# Shaping a nanobody interface on a YlxP-like protein

The target is a YlxP-like protein from Actinomycetota, or possibly one domain of it. The site spans a helix, neighboring strands and adjoining loops, and the binder is a nanobody of 120 residues.

Target sequence: MFCTIRLELELPYASSLKDKRQTLRSLKDRLRRRNVSVAECDNHDFWQRATLELAVAAVSRGAAEEKREEVRRMLLNYEELAILEWYEEFVKL

Starting nanobody: QVQLVESGGGLVQAGGSLRLSCAASGSIKRFYLMGWYRQAPGKQREVVATSSIGGRTKYADSVKGRFTISRDNDKNTVDLQMNNLKPEDTADYYCRAYSSPRPGYVEDYWGQGTQVTVSS

This is the structural model for those sequences.
Amino acid sequence: MFCTIRLELELPYASSLKDKRQTLRSLKDRLRRRNVSVAECDNHDFWQRATLELAVAAVSRGAAEEKREEVRRMLLNYEELAILEWYEEFVKL
Amino acid sequence: QVQLVESGGGLVQAGGSLRLSCAASGSIKRFYLMGWYRQAPGKQREVVATSSIGGRTKYADSVKGRFTISRDNDKNTVDLQMNNLKPEDTADYYCRAYSSPRPGYVEDYWGQGTQVTVSS
């Protein structure tokens, strides 16, 4: 079973493309250490915005939801960003 | 239906002080993030200061040491003490309240703004 998550992020304190890259690198590294696959979408001309695609594999729906909640709590503690949109889908394989 | 009401804007000479206040009404919901943003004529809106529900504060570099954000979670208010004001602080100041996001559900509220003008 997979949970896919698309996030639209705001980085209000980013003052340059470098600031955006540093923040996103840190976030992506934390996600990967939690066994979350993450890709950044390249449709951003604005360094205060980012789109991330996440995927979590789990043995059950309940395990997938638990990991999703871990991701949500981690993102809420990340003071340098705000989540503007959250789309998710649970896919059974 | 949350309504943000700002107050405290006005005209002040450089070096002066103002205190902005913002109250969230229409809900007892505690917001994850409350803060102040500003927009000068012809410029993009920028963050000034934010305060998280856990008490963490953050400031734009241009206002560090001059501005202080304070928050009362019980009253759902957020204030901005602005000291040593400069002409470049002239802008419309907007209060923001942002609730914890959930899948398919994000609440992001903005006030109507209060004008701050700093004359030289």

All structures and binding outcomes described here come from computation, and none has been measured. Residues are numbered sequentially along each chain, without an antibody numbering scheme.

In the starting model, the binder's CDR2 residues Thr50 and Lys58 hydrogen-bond to target Tyr13, while framework residues Tyr37 and Val47 rest on target Pro12. Tyr32 of CDR1 lies against target Leu76. CDR3 reaches across the strands to the helix, with its Arg96 forming a salt bridge to target Glu10. Each variant is made from the best design so far, called the baseline, and compared with it.

## CDR3 and CDR2 along the helix

Introducing P101I is predicted to lower binding to the target sharply. In the baseline, Pro101 of CDR3 only grazes target Arg72, yet with isoleucine the nanobody cannot be placed reliably. So faint a contact does not explain the loss; the proline ring may instead help to set the shape of the loop.

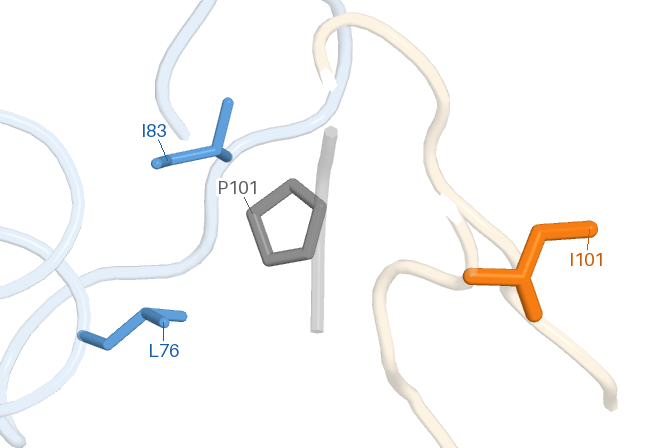
P101I is laid onto the baseline pose near target Leu76 and Ile83, with the old side chain gray, the new one orange and target residues blue. Dashes in these pictures mark polar contacts in a single prediction; the text goes by what most predictions agree on, which may be fewer bonds.

Once R96S and P101Y are introduced together, the modelled interaction weakens greatly. Serine cannot make the salt bridge from binder position 96 to target Glu10, and a bulky tyrosine replaces the proline near target Arg72. No dependable pose emerges, and either CDR3 change could be responsible. The starting design remains the baseline.

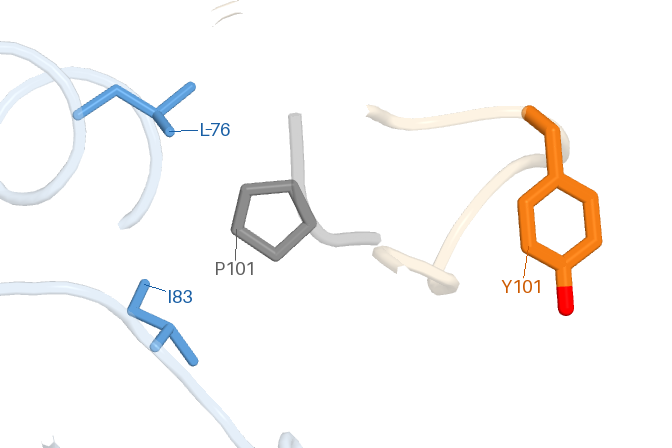
P101Y is overlaid on the baseline pose beside target Leu76 and Ile83.

With S52N and S100L, predicted binding goes up by a wide margin. In CDR2, Ser52 has no steady partner, whereas asparagine brushes target Leu76, Asn77 and Glu79. In CDR3, Ser100 lightly touches target Arg72 and Leu76, whereas leucine makes no steady contact.

Elsewhere, hydrogen bonds appear from binder Tyr32 to the backbone of target Ile83, from binder Tyr98 to target Glu10, and from the backbone of binder Pro101 to target Arg72. Binder Tyr37 and Pro103 lose their packing on target Pro12 and Arg68, respectively. The gain may therefore reflect a resettling of the interface, and neither change can be credited alone. Both enter the baseline.

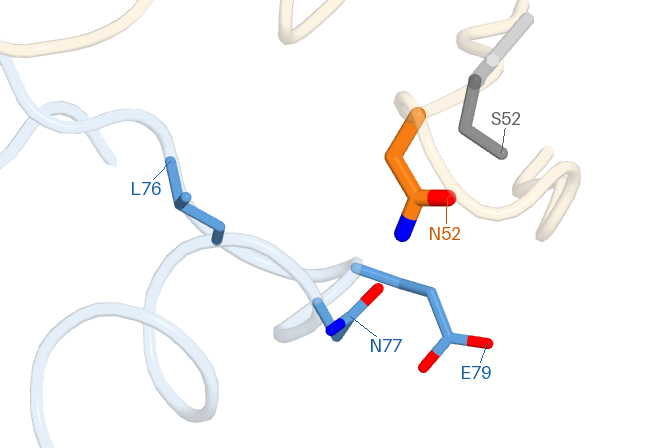
S52N is shown with target Leu76, Asn77 and Glu79.

## Polar contacts across the site

The computed affinity conferred by Y32L and R96K trails that of the baseline. Binder Tyr32 lies on target Leu76 and hydrogen-bonds to the backbone of target Ile83, a bond that a leucine side chain cannot make. Lysine preserves the charge at binder position 96 but loses the salt bridge to target Glu10 and finds no other steady partner. The nanobody adopts a different pose, with its Leu32 against target Glu53 and Ala55, suggesting that one or both original residues help to orient it. Neither change is kept.

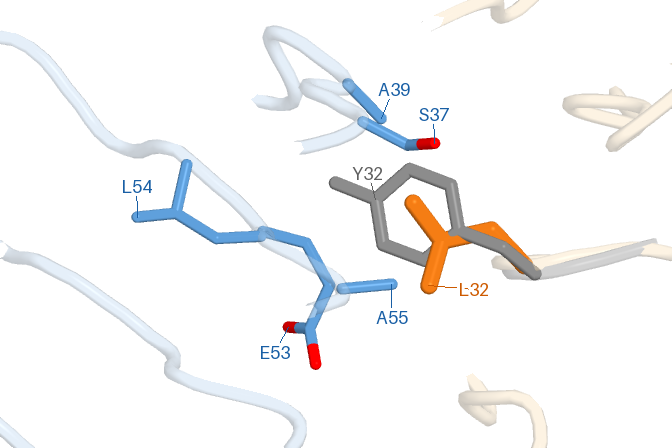
Y32L is shown with the old binder laid onto the new pose, near target Ser37, Ala39, Glu53, Leu54 and Ala55.

Introducing N52D and Y59L in CDR2 is expected to lower binding severely. Binder Asn52 sits lightly against target Leu76, Asn77 and Glu79, and binder Tyr59 just reaches target Tyr13; the variant has no convincing placement. Aspartate may be repelled by target Glu79, or the tyrosine may support the conformation of CDR2. The pair cannot distinguish these explanations and is discarded.

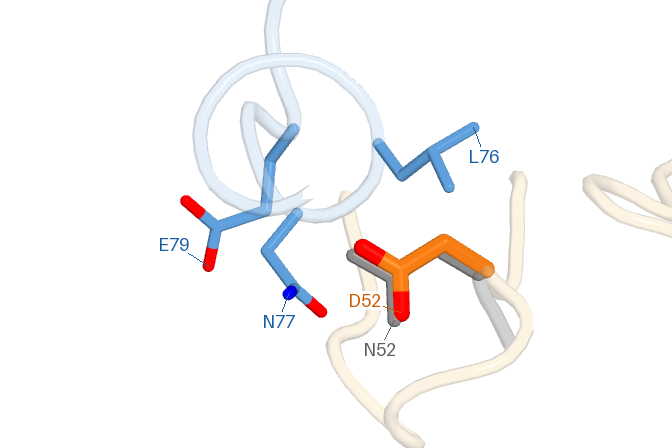
N52D is superimposed on the baseline pose beside target Leu76, Asn77 and Glu79.

## CDR3 against the strands

Once P103A is introduced, the predicted interaction persists essentially unaltered. Binder Pro103 skims target Trp86 and Glu88, and alanine retains the light touch on Trp86. This proline ring appears dispensable, but removing it brings no advantage, so the baseline stands.

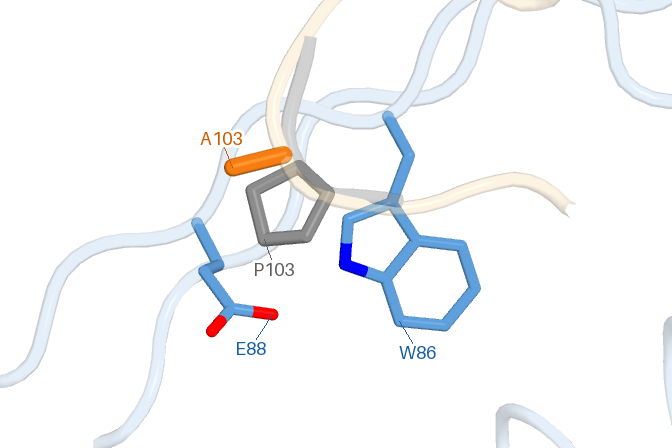
P103A is shown with target Trp86 and Glu88.

With R102S, modelled binding stays about where it is. Binder Arg102 makes only glancing contact with target Arg72 and Trp86. Serine still grazes the tryptophan, and binder Tyr32 gains packing on target Ala82. The long, charged side chain seems to contribute little on balance, and the change is not carried forward.

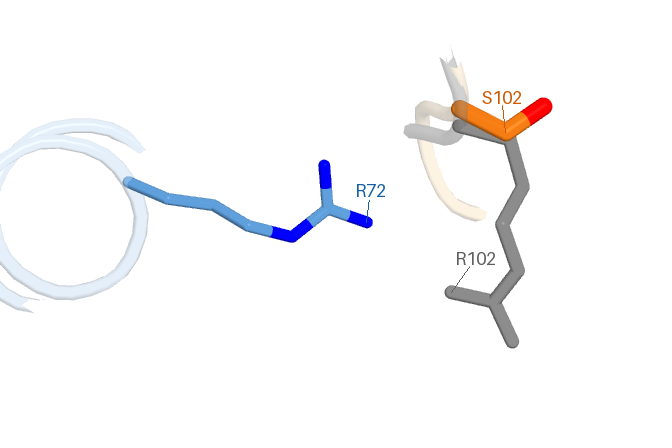
R102S is shown beside target Arg72.

The predicted affinity conferred by Y98M exceeds that of the baseline. Binder Tyr98 hydrogen-bonds to target Glu10 and rests on target Ala82, and methionine keeps only the latter contact. Meanwhile, binder Tyr37 returns to target Pro12, and binder Leu100 now packs against target Arg72 and hydrogen-bonds to it through its own backbone. In exchange, binder Pro101 no longer packs on target Leu76 and Ile83, and binder Gly104 loses a backbone hydrogen bond with target Trp86.

A plausible reading is that the flexible, nonpolar methionine suits the surface around target Ala82 and lets its neighbors settle more favorably, outweighing the lost bonds. Y98M joins the baseline.

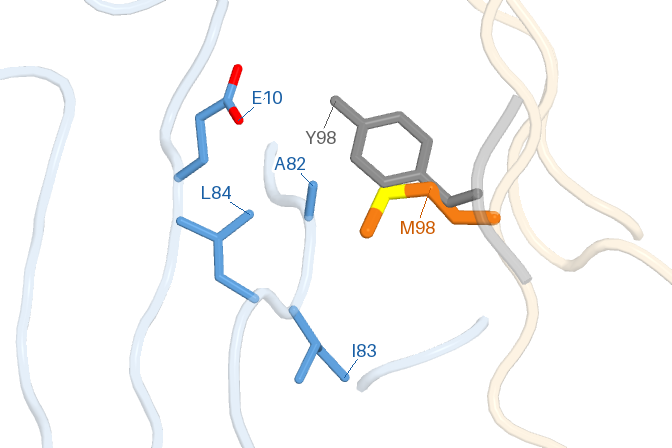
Y98M is shown among target Glu10, Ala82, Ile83 and Leu84.

Introducing G104V is predicted to leave binding about the same. Binder Gly104 scarcely reaches target Trp86, whereas valine packs against it, but binder Pro103 loses its packing on target Arg72. The two effects may cancel, and glycine is retained.

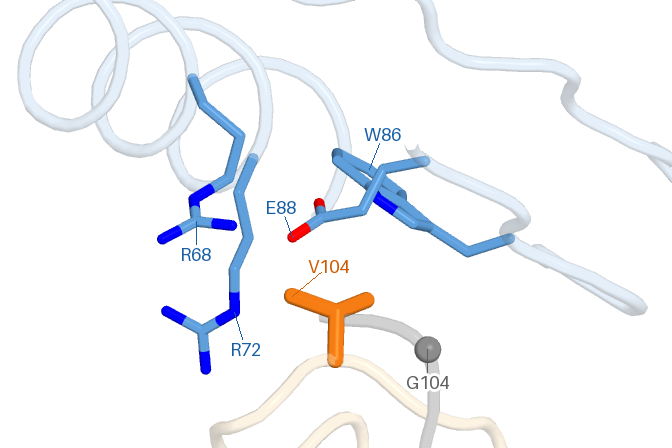
G104V is shown with target Arg68, Arg72, Trp86 and Glu88.

Once V106S is introduced, the computed interaction remains about as strong as before. Binder Val106 lies across target Ile83, Leu84 and Glu85. Serine instead hydrogen-bonds to the backbone of Ile83 and pairs backbone to backbone with Leu84. Binder Tyr32 gains packing on target Ala82 and Ile83, as does binder Pro101 on target Leu76. However, binder Lys58 loses its salt bridge to target Glu80, and binder Leu100 loses its hold on target Arg72. This strand apparently accepts either a nonpolar or a polar partner. The baseline keeps valine.

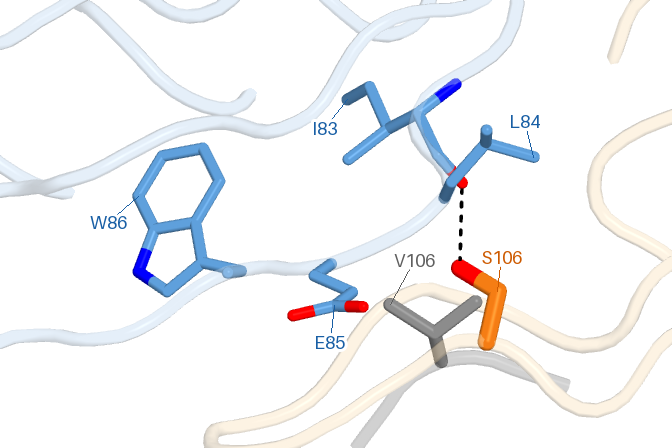
V106S is shown along target Ile83, Leu84, Glu85 and Trp86.

## The target loops and the adjoining helix

The modelled affinity conferred by Y32W and K58L falls below that of the baseline. Tryptophan at binder position 32 keeps the contact with target Leu76 and adds Ala82, but gives up the hydrogen bond to the Ile83 backbone. Leucine at binder position 58 preserves the backbone hydrogen bond to target Tyr13 and the packing on Tyr13 and Glu80, and also reaches Glu79. It cannot, however, form the salt bridge with Glu80. Each change trades a polar interaction for packing, so either may account for the decline, and neither is kept.

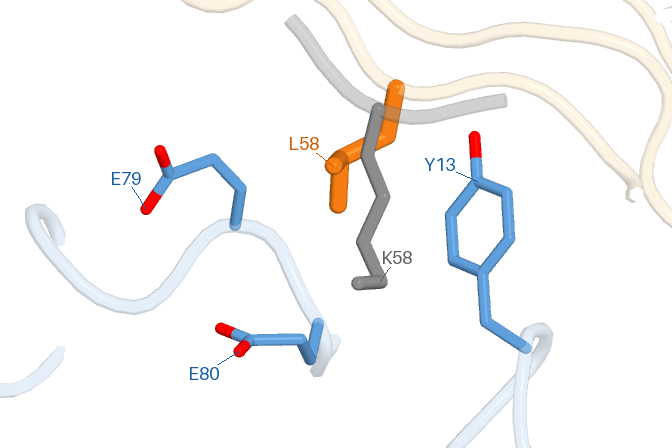
K58L is shown with target Tyr13, Glu79 and Glu80.

Introducing R96K and L100F is predicted to lower binding drastically. In the baseline, binder Arg96 pairs with target Glu10, while binder Leu100 nestles among target Arg72, Leu76 and Trp86, its backbone bonded to Arg72. The variant yields no trustworthy pose and is set aside. Lysine may not reproduce the reach and geometry of arginine, or the rigid phenyl ring may fit poorly where leucine sits.

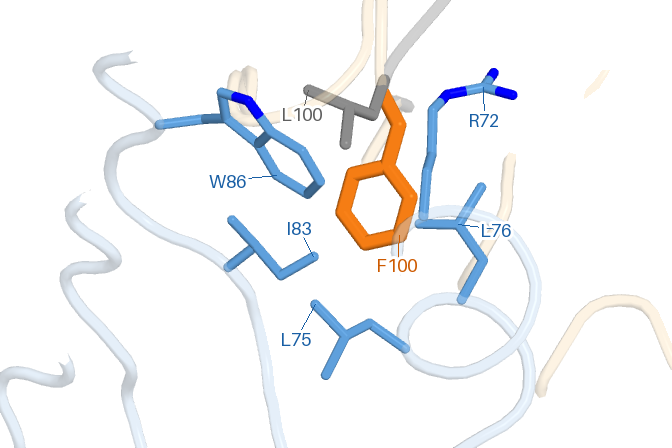
L100F is laid onto the baseline pose among target Arg72, Leu75, Leu76, Ile83 and Trp86.

Once K58Y is introduced, the predicted interaction weakens greatly. Binder Lys58 lies against target Tyr13 and Glu80, bonding to the first through its backbone and to the second through its charge. With tyrosine, the complex cannot be modelled with confidence. Loss of the salt bridge is probably not the whole explanation, since the V106S variant loses it at no net cost and the variant containing Leu58 still docks. A broad aromatic ring may also be hard to accommodate between these target loops. Lysine stays.

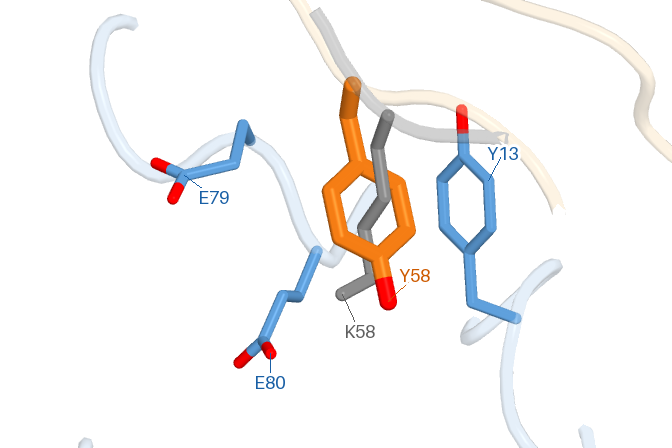
K58Y is shown beside target Tyr13, Glu79 and Glu80.

With Y32R, computed binding goes down. Arginine still lies against target Leu76, but it hydrogen-bonds to the backbone of that residue rather than to that of Ile83. Binder Asn52 also loses the hydrogen bond it now makes in the baseline to the backbone of target Asn77, and binder Lys58 and Leu100 lose packing on target Glu80 and Leu76, respectively. Tyrosine, which is retained, thus seems to help seat the neighboring loops.

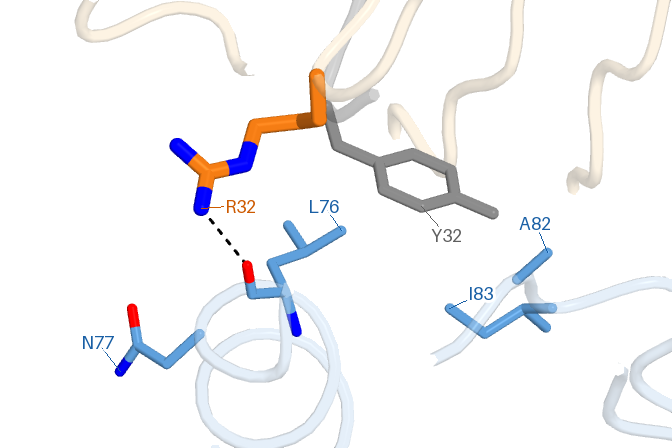
Y32R is shown with target Leu76, Asn77, Ala82 and Ile83.

## Around target Glu10, Tyr13 and Trp86

The expected affinity conferred by T50M and R96H lags far behind that of the baseline. Binder Thr50 packs against target Tyr13 and hydrogen-bonds to it through both backbone and side chain; methionine is larger and lacks the hydroxyl. Histidine, shorter than arginine and mostly uncharged, is an unlikely substitute in the salt bridge to target Glu10. No reliable pose is found, the two effects cannot be separated, and the baseline stands.

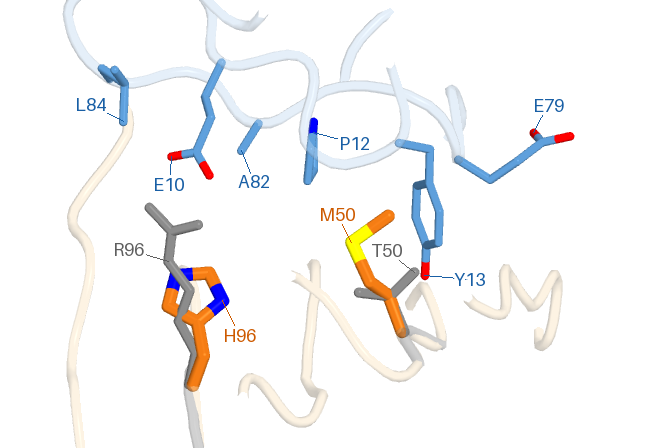
T50M and R96H are overlaid on the baseline pose with target Glu10, Pro12, Tyr13, Glu79, Ala82 and Leu84.

Introducing R96P and G104I is predicted to lower binding steeply. Proline removes the charge that pairs with target Glu10 and may distort the binder strand leading into CDR3. Isoleucine adds bulk where binder Gly104 grazes target Trp86. The variant has no credible placement and is dropped. Because valine is tolerated at position 104, R96P is the likelier cause, although it is not tested alone.

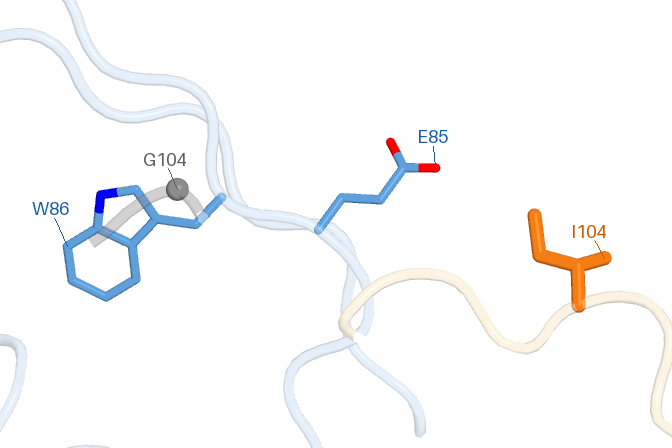
G104I is superimposed on the baseline pose near target Glu85 and Trp86.

## The whole interface

The best design carries S52N, Y98M and S100L. It is predicted to bind far better than the starting nanobody, and its interface is modelled with confidence.

Final nanobody: QVQLVESGGGLVQAGGSLRLSCAASGSIKRFYLMGWYRQAPGKQREVVATSNIGGRTKYADSVKGRFTISRDNDKNTVDLQMNNLKPEDTADYYCRAMSLPRPGYVEDYWGQGTQVTVSS

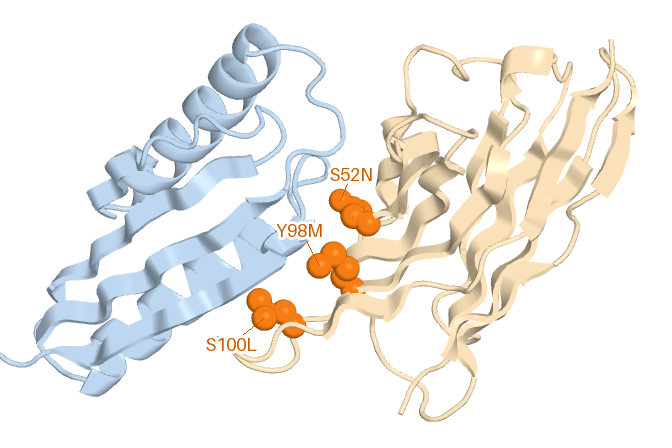
The final complex is shown with the target pale blue, the binder pale orange and the side chains that differ from the start as orange spheres.

At the target loops, the predictions favor a small hydroxyl-bearing residue, binder Thr50, against target Tyr13, and a slender, positive Lys58 between target Tyr13 and Glu80. Binder Tyr37 and Val47 cover target Pro12, while binder Arg56 and Arg96 pair with target Glu79 and Glu10. Every variant that replaces Arg96 fares worse, though the evidence for both Arg96 and Thr50 comes only from paired changes.

Between the helix and the strands, the predictions favor binder Tyr32, which combines packing on target Leu76 with a hydrogen bond to the Ile83 backbone, and a flexible, nonpolar Met98 on target Ala82. Binder Asn52 and Leu100 are favored as a pair: a neutral amide for the backbone of target Asn77, and an aliphatic side chain among target Arg72, Leu76 and Trp86. Binder Pro101 is best retained, whereas positions 102, 103, 104 and 106 each tolerate a single change without predicted gain.

The changes to avoid in the binder are isoleucine at 101, tyrosine at 58 and arginine at 32. With less certainty, the predictions also argue against replacing Arg96, placing a negative charge at 52, or putting an aromatic ring at 100.